# Substitutions in an antibody Fv against a molybdopterin synthase sulfur carrier subunit

The binder, an antibody Fv, covered a surface made mostly of strands and loops on the molybdopterin synthase sulfur carrier subunit from Bacteroidota. That surface mixed hydrophobic side chains with polar and charged ones.

Target sequence: MKSFKILTFGITREITGQSPLIFESDAANVSELKSALMQQFPALKDLKSLAISVNQQYAEDFDKLETKDEIALIPPVAGG

Starting design: VH: QITLKESGPTLVKPTQTLTLTCTFSGFSLPLGIQEFSWIRQPPGKALEWLASIFGSSPLDNNPSLKSRLTVTKDTSKNQVVLTMTNMDPVDTATYYCARMSNLRNSDEPSGIWGQGTLVTVSS VL: DIQMTQSPSSLSTSVGDRVTITCRASQDVDEFLAWYQQKPGKAPKLLIYAADSLESGVASRFSGSGSGTDFTFTISSLQPEDVATYFCQQDLLFPWTFGQGTKLEIK

Structure prediction before any mutation:
């Protein structure tokens, strides 16, 4: 079980209730983290898009994660 | 070469509003998702975090300064701007902008601070 | 707010000596702790992040350890250029908070 520090803002902060969000998960990659987040915070599924940044770069689903990474939930308005 | 540089007034009178601009350059990462922070250091005292912004979205402000602080970022101008209202002599400090996050798996160095600018609040 | 308390407040020692500085957080910060070096008139420089990870380009004589509330920063063999003030900082929860600093001098 790993503890991830996840920055949230805008609608992702409203949905998760905190920033940074401290999230415990066994997720090994971005896809698994997204799935775990959406399971705990179902309203994230309602967003037009949800992108993940890792160390201030947009991440792809198979990118590996470590607890020392800076992770952010990018809401649709940031779009980037 | 990555640079951050603070600019703005060095002398402010009590009750005035301080506006500081941090100009950044040399970044190869997507500018719309970078995190920047403002930190101050009163002479001879500890560092105090003021506020952070991610992309163009504020993350948080120091609760002890709460509504006095506004941070905005204009990626097209490579600027992060701090506004701090109702200045008081106790706010005299060196003000820094910084990218404090470590960026694993990046060619760019992390923990980058500007040189700082001393702002004196005095009549 | 999470308070960070450093010990000692100042330290005077000889070139080649091992230096140890401690930092205590008022609540559990897991491994979200950084160590900075600040020389007079200069901005802080990041040395250690995530409690024990050495920042790129930082000399290997610097190290960190600990988790939770108690953290240690070590210089294995003090060099003349290491004269500075050292700060710990937590980045688990806002507001980010810093220790009061440890001023390191050479005898």
């Amino acid at each position: 079980m790993k503890s991830f520090k996840i920055l949230t803002f805008g609608i992702t902060r409203e949905i998760t209730g905190q920033s940074p969000l401290i999230f415990e998960s066994d997720a090994a990659n971005v896809s698994e983290l997204k799935s775990a987040l959406m399971q705990q915070f179902p309203a994230l599924k309602d967003l037009k898009s949800l992108a993940i940044s890792v160390n201030q770069q947009y991440a792809e689903d198979f990118d590996k994660l470590e607890t020392k990474d800076e992770i952010a939930l990018i809401p649709p308005v940031a779009g980037g | 070469q990555i640079t951050l540089k603070e600019s703005g007034p060095t002398l402010v009178k009590p009750t005035q509003t301080l506006t500081l601009t941090c100009t950044f350059s040399g970044f190869s990462l997507p500018l719309g998702i970078q995190e920047f922070s403002w930190i101050r250091q009163p002479p001879g005292k500890a560092l105090e975090w003021l506020a952070s912004i991610f992309g163009s979205s504020p993350l948080d402000n120091n609760p002890s300064l709460k509504s006095r602080l506004t941070v905005t970022k204009d990626t097209s101008k490579n600027q992060v701007v701090l506004t701090m209202t109702n200045m008081d002599p106790v706010d005299t400090a060196t003000y820094y902008c910084a990218r404090m996050s470590n960026l694993r798996n990046s060619d760019e160095p992390s923990g980058i601070w500007g040189q700082g600018t001393l702002v004196t609040v005095s009549s | 707010d999470i308070q960070m308390t450093q010990s000692p407040s100042s330290l005077s020692t000889s070139v080649g000596d091992r230096v140890t500085i401690t930092c205590r957080a008022s609540q559990d910060v897991d491994e979200f702790l950084a160590w900075y070096q600040q020389k007079p008139g200069k901005a802080p420089k990041l040395l250690i992040y995530a409690a024990d990870s050495l920042e790129s380009g930082v000399a290997s004589r610097f190290s960190g350890s600990g988790s939770g509330t108690d953290f240690t920063f070590t210089i294995s063999s003090l060099q003349p250029e290491d004269v500075a003030t050292y700060f710990c900082q937590q980045d688990l929860l806002f507001p980010w908070t810093f220790g009061q600093g440890t001023k390191l001098e050479i005898k």

All structures, and the outcomes judged from their interfaces, were computed rather than measured. H: and L: mark the binder's heavy and light chains, each numbered sequentially, and unprefixed residues belong to the target.

## Trial 1: H:Ile33Leu

H:Ile33, in CDR-H1, rested against Gln56, Gln57 and Tyr58. Changing it to leucine kept the predicted grip about as it was. Leucine also reached Ser53 and Ile74, but H:Glu35 lost a backbone hydrogen bond to Gln56, perhaps offsetting the gain. The starting design was retained.

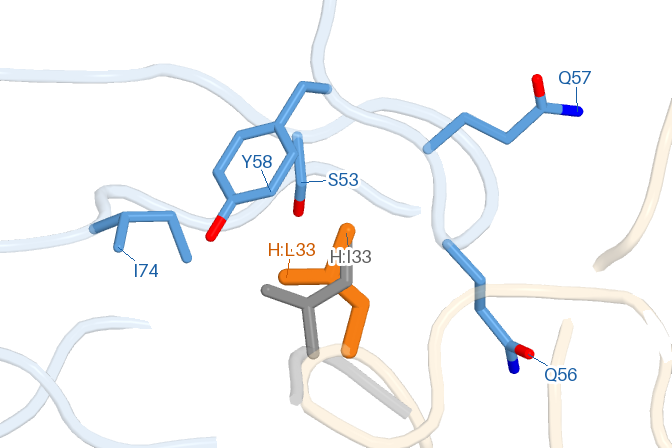
H:Ile33Leu, with the old side chain gray, the new one orange, and target Ser53, Gln56, Gln57, Tyr58 and Ile74 blue. Each close-up shows one of several predicted models, with close polar atoms joined by dashes; the text goes by what most predictions agree on, which may be fewer bonds.

## Trial 2: H:Asp60Thr and H:Arg104Ser

H:Asp60 (CDR-H2) formed a salt bridge with Arg13, while H:Arg104 (CDR-H3) bridged to Glu66 and Asp69 and contacted Asn55 and Lys68. In the double variant, the modelled interaction was greatly weakened. Neither new residue could be placed reliably. Removing charge pairs was a plausible cause, though neither substitution could be blamed individually.

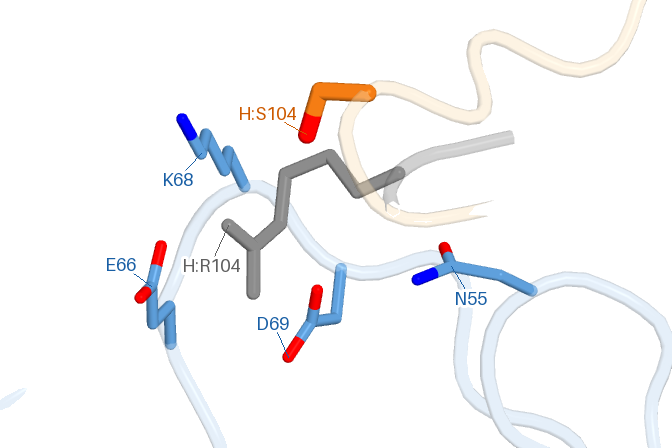
H:Arg104Ser beside Asn55, Glu66, Lys68 and Asp69.

## Trial 3: H:Arg99Lys

H:Arg99, in CDR-H3, only grazed Gln56. With lysine there, the predicted complex seemed about as tightly bound. Lysine kept the positive charge and hydrogen-bonded to Gln56, while H:Leu59 lost contact with Phe9. The substitution was not kept.

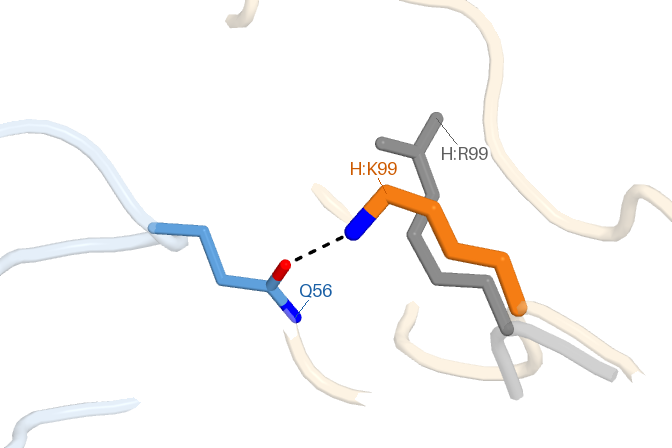
H:Arg99Lys beside Gln56.

## Trial 4: L:Glu31Ser

L:Glu31, in CDR-L1, lay just within reach of Lys68. Serine seemed to leave predicted affinity intact. It made no lasting target contact, suggesting that the glutamate had contributed little, and it was set aside.

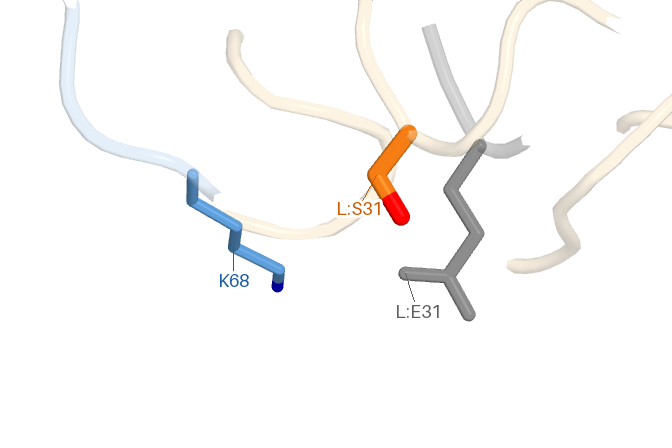
L:Glu31Ser near Lys68.

## Trial 5: H:Asn102Tyr

H:Asn102, in CDR-H3, brushed Asn55. Tyrosine here was computed to be a probable impairment. Its placement was uncertain, so no contacts explained the loss, although the ring may have been too bulky for this loop.

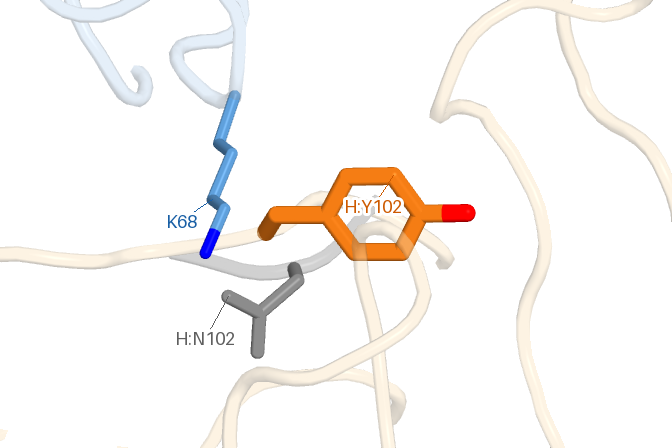
H:Asn102Tyr shown with Lys68.

## Trial 6: L:Ser53Asp

L:Ser53, in CDR-L2, hydrogen-bonded to Lys68. The change to aspartate was predicted to help, giving a new best design so far. The hydrogen bond became a salt bridge, alongside the one from L:Asp52, and L:Ala50 gained a backbone hydrogen bond to the same lysine. Added negative charge probably suited its positively charged tip.

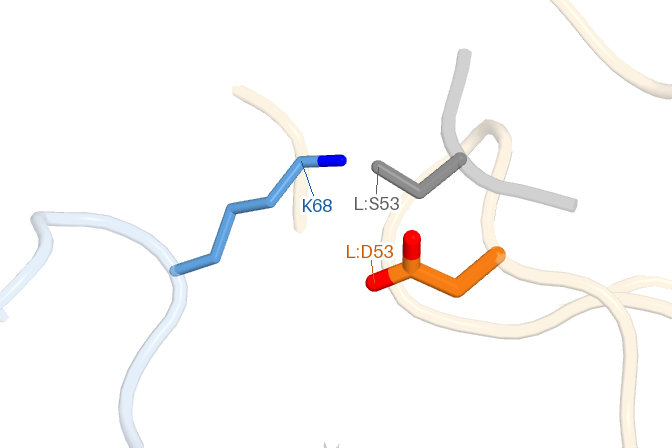
L:Ser53Asp beside Lys68.

## Trial 7: H:Ile33Phe

Phenylalanine replaced H:Ile33 against Gln56, Gln57 and Tyr58. The binder's predicted grip was thereby loosened. No dependable position emerged for the ring. Since leucine had been tolerated, the site may have had room for a branched aliphatic side chain but not a rigid aromatic one.

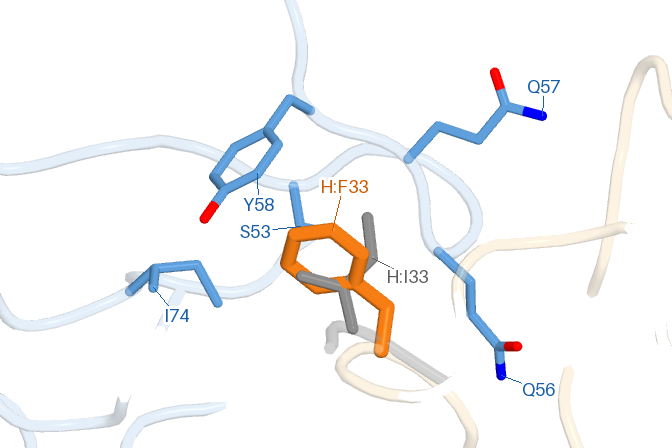
H:Ile33Phe among Ser53, Gln56, Gln57, Tyr58 and Ile74.

## Trial 8: H:Ile33Leu and L:Phe32Trp

H:Ile33 lay along Gln56 to Tyr58, and L:Phe32, in CDR-L1, leaned on Lys5 and Lys68. In the variant with both substitutions, the modelled interaction was strengthened, and both joined L:Ser53Asp in the best design so far.

Leucine again added Ser53 and Ile74, and tryptophan extended to Asp69. H:Gln34 and H:Arg99 gained hydrogen bonds to Gln56 as H:Glu35 lost its own, and H:Asn102 gained a backbone hydrogen bond to Glu70. Leucine alone had been neutral earlier, which pointed to tryptophan's broader ring without excluding a joint effect.

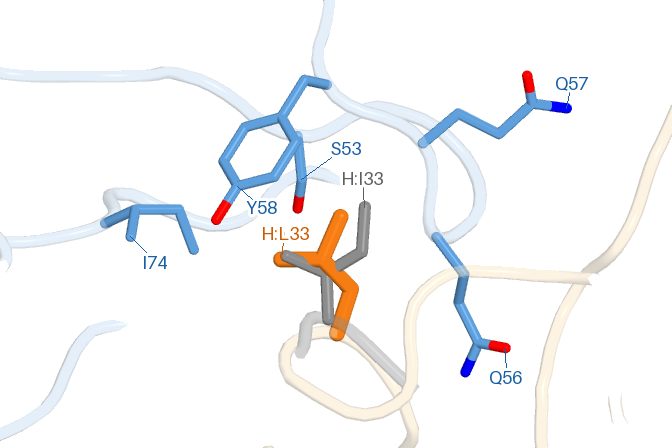
H:Ile33Leu with Ser53, Gln56, Gln57, Tyr58 and Ile74.

## Trial 9: H:Met100Leu

H:Met100, in CDR-H3, had no consistent contact with the target. With leucine, the modelled complex seemed about as tightly bound. Leucine only skimmed Glu70, probably too lightly to matter, and methionine stayed.

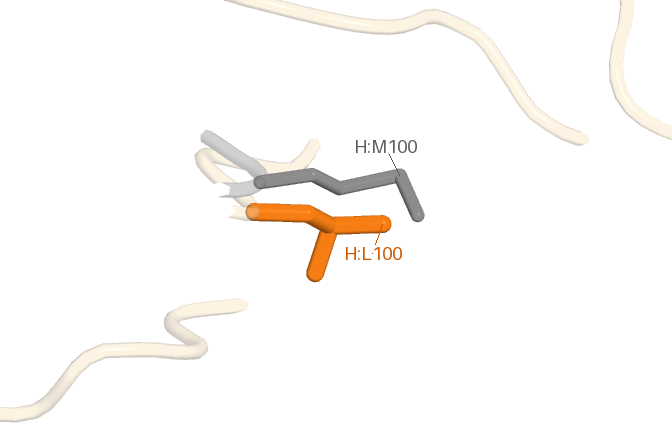
H:Met100Leu, with no target residue close enough to draw.

## Trial 10: L:Glu31Gln

L:Glu31 now rested on Lys68. Glutamine seemed to leave computed affinity intact. It touched the lysine more lightly and was not kept. As with serine, the result suggested that this charge was dispensable.

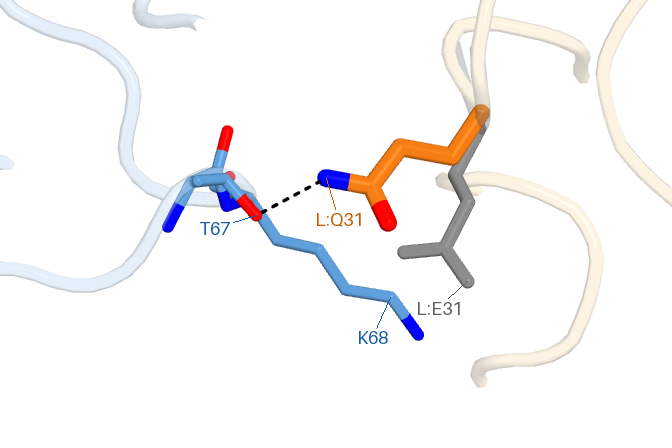
L:Glu31Gln near Thr67 and Lys68.

## Trial 11: L:Asp30Leu

L:Asp30, in CDR-L1, scarcely reached Ser3 on a target strand. Leucine was predicted to be an improvement and entered the best design so far. It settled against Ser3, probably because a nonpolar side chain could cover that surface without the cost of stripping water from a carboxylate.

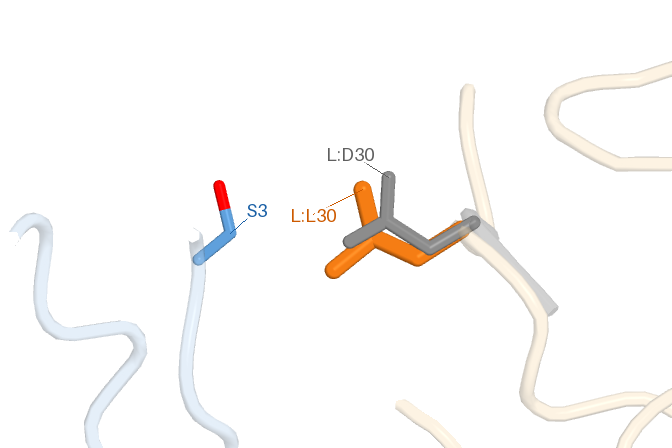
L:Asp30Leu beside Ser3.

## Trial 12: H:Met100Leu

H:Met100, still lacking a stable target contact, was replaced with leucine in the updated design. The change seemed to do little to predicted binding. Leucine again grazed Glu70, and H:Leu103 picked up Asn55 without evident benefit. Methionine was retained.

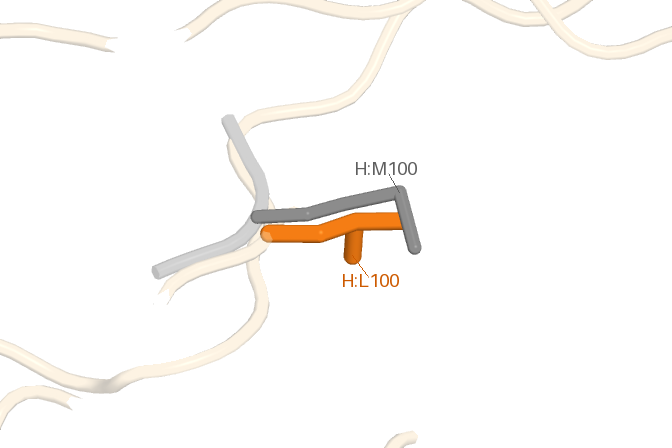
H:Met100Leu, with no target residue near enough to appear.

## Trial 13: L:Trp32Tyr

Tyrosine replaced L:Trp32, which by now spanned Lys5, Lys68, Asp69 and Glu70. The predicted grip was loosened. Tyrosine hydrogen-bonded to the backbones of Lys5 and Asp69 but packed only against Lys5. The new polar bonds apparently did not repay the lost coverage.

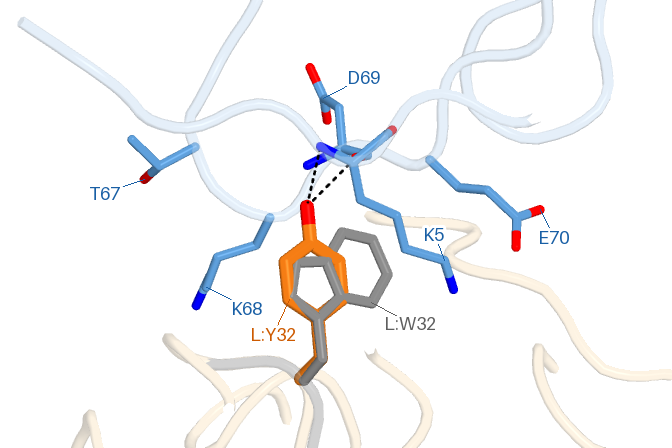
L:Trp32Tyr among Lys5, Thr67, Lys68, Asp69 and Glu70.

## Trial 14: H:Arg104Tyr and L:Trp32Phe

H:Arg104 formed salt bridges with Glu66 and Asp69, and L:Trp32 covered Lys5 and Lys68 to Glu70. In this double variant, the computed interaction was greatly weakened. Tyrosine hydrogen-bonded to Glu66 and made a backbone hydrogen bond with Asn55, but the bridges were gone, and phenylalanine reached only the lysines. Both substitutions reduced the hold on the same target loop, so either or both could have been responsible.

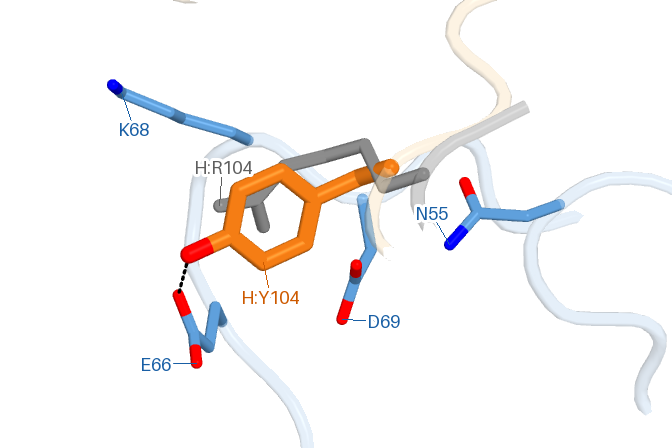
H:Arg104Tyr beside Asn55, Glu66, Lys68 and Asp69.

## Trial 15: L:Trp32Glu

Glutamate replaced the L:Trp32 ring lying across Lys5, Lys68, Asp69 and Glu70. The modelled complex seemed far more loosely bound. Glutamate formed a salt bridge with Lys5 but lost the other contacts. Ring area probably mattered more than charge pairing, and nearby Asp69 and Glu70 may have disfavored another acid.

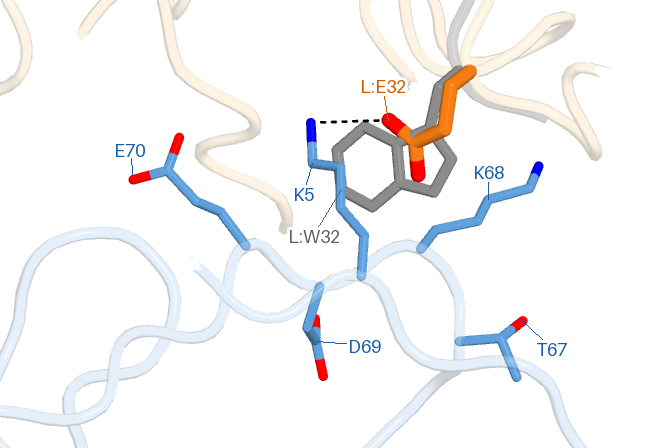
L:Trp32Glu among Lys5, Thr67, Lys68, Asp69 and Glu70.

## Trial 16: H:Ser57Ala

H:Ser57, in CDR-H2, sat against Phe9. Alanine seemed to leave predicted affinity intact. It preserved that contact, implying that the hydroxyl was unnecessary, but was not carried forward.

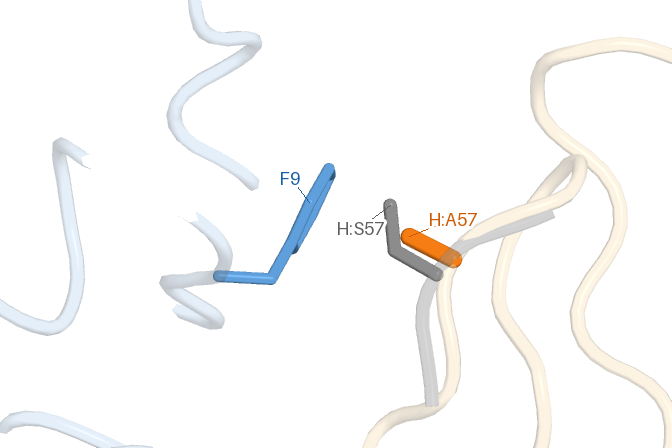
H:Ser57Ala beside Phe9.

## Trial 17: H:Leu29Asn and H:Pro30Tyr

In CDR-H1, H:Leu29 lay against Gln57 and H:Pro30 brushed Gln56. The paired substitutions were computed to be a probable wash and were dropped. Asparagine hardly reached Gln57, tyrosine found no stable partner, and H:Asn102 lost its backbone hydrogen bond to Glu70. Those contacts apparently carried little weight.

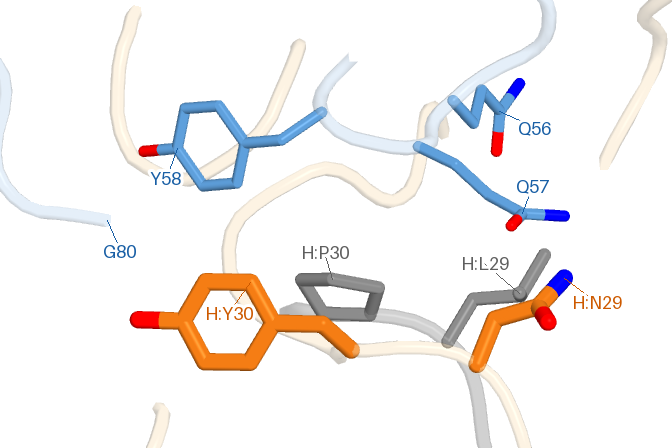
H:Leu29Asn and H:Pro30Tyr with Gln56, Gln57, Tyr58 and Gly80.

## Trial 18: L:Leu92Trp

L:Leu92, in CDR-L3, touched Lys5 and Ile22. The change to tryptophan was predicted to hurt. The larger ring met the same residues, while CDR-H3 traded a backbone hydrogen bond to Glu70 for one to Asn55. These contacts did not clearly explain the loss.

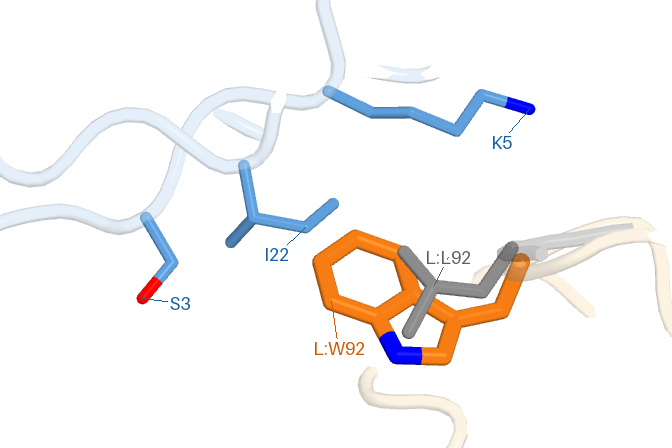
L:Leu92Trp near Ser3, Lys5 and Ile22.

## The final design

The best design overall came from trial 11 and carried H:Ile33Leu, L:Asp30Leu, L:Phe32Trp and L:Ser53Asp. Its interface was modelled with confidence, and its predicted binding was far better than that of the starting design.

Final sequence: VH: QITLKESGPTLVKPTQTLTLTCTFSGFSLPLGLQEFSWIRQPPGKALEWLASIFGSSPLDNNPSLKSRLTVTKDTSKNQVVLTMTNMDPVDTATYYCARMSNLRNSDEPSGIWGQGTLVTVSS VL: DIQMTQSPSSLSTSVGDRVTITCRASQDVLEWLAWYQQKPGKAPKLLIYAADDLESGVASRFSGSGSGTDFTFTISSLQPEDVATYFCQQDLLFPWTFGQGTKLEIK

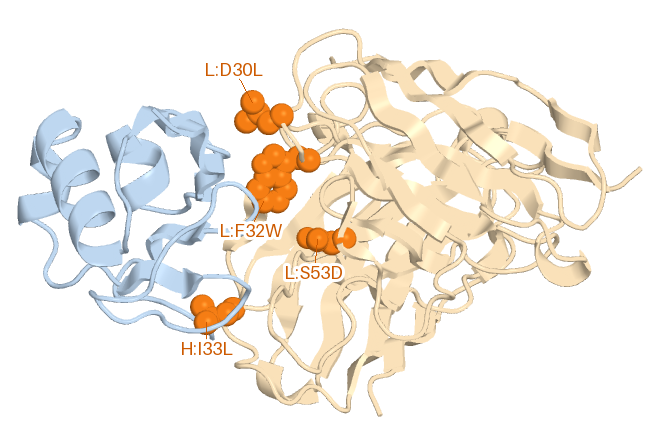
The final complex, with the target pale blue, the binder pale orange and side chains that differ from the start as orange spheres.

## What this target wants from a binder

The predictions favored a close hold on Lys5 and the charged loop from Glu66 to Glu70. That meant a broad tryptophan ring at L:32, and aspartate at L:53 joining L:Asp52 around Lys68. They also supported keeping H:Arg104 opposite Glu66 and Asp69, although it was only replaced alongside another substitution.

Elsewhere they favored leucine over aspartate at L:30, against Ser3, and leucine or isoleucine at H:33. H:Phe54 covered the hydrophobic patch of Leu7, Phe9, Ala72 and Ile74 but was never varied. L:31, H:29, H:30, H:57, H:99 and H:100 tolerated what was tried without gain.

The predictions argued against trading the L:32 tryptophan for smaller side chains, even ones offering hydrogen bonds or a salt bridge, and against bulky aromatics at H:33, H:102 and L:92.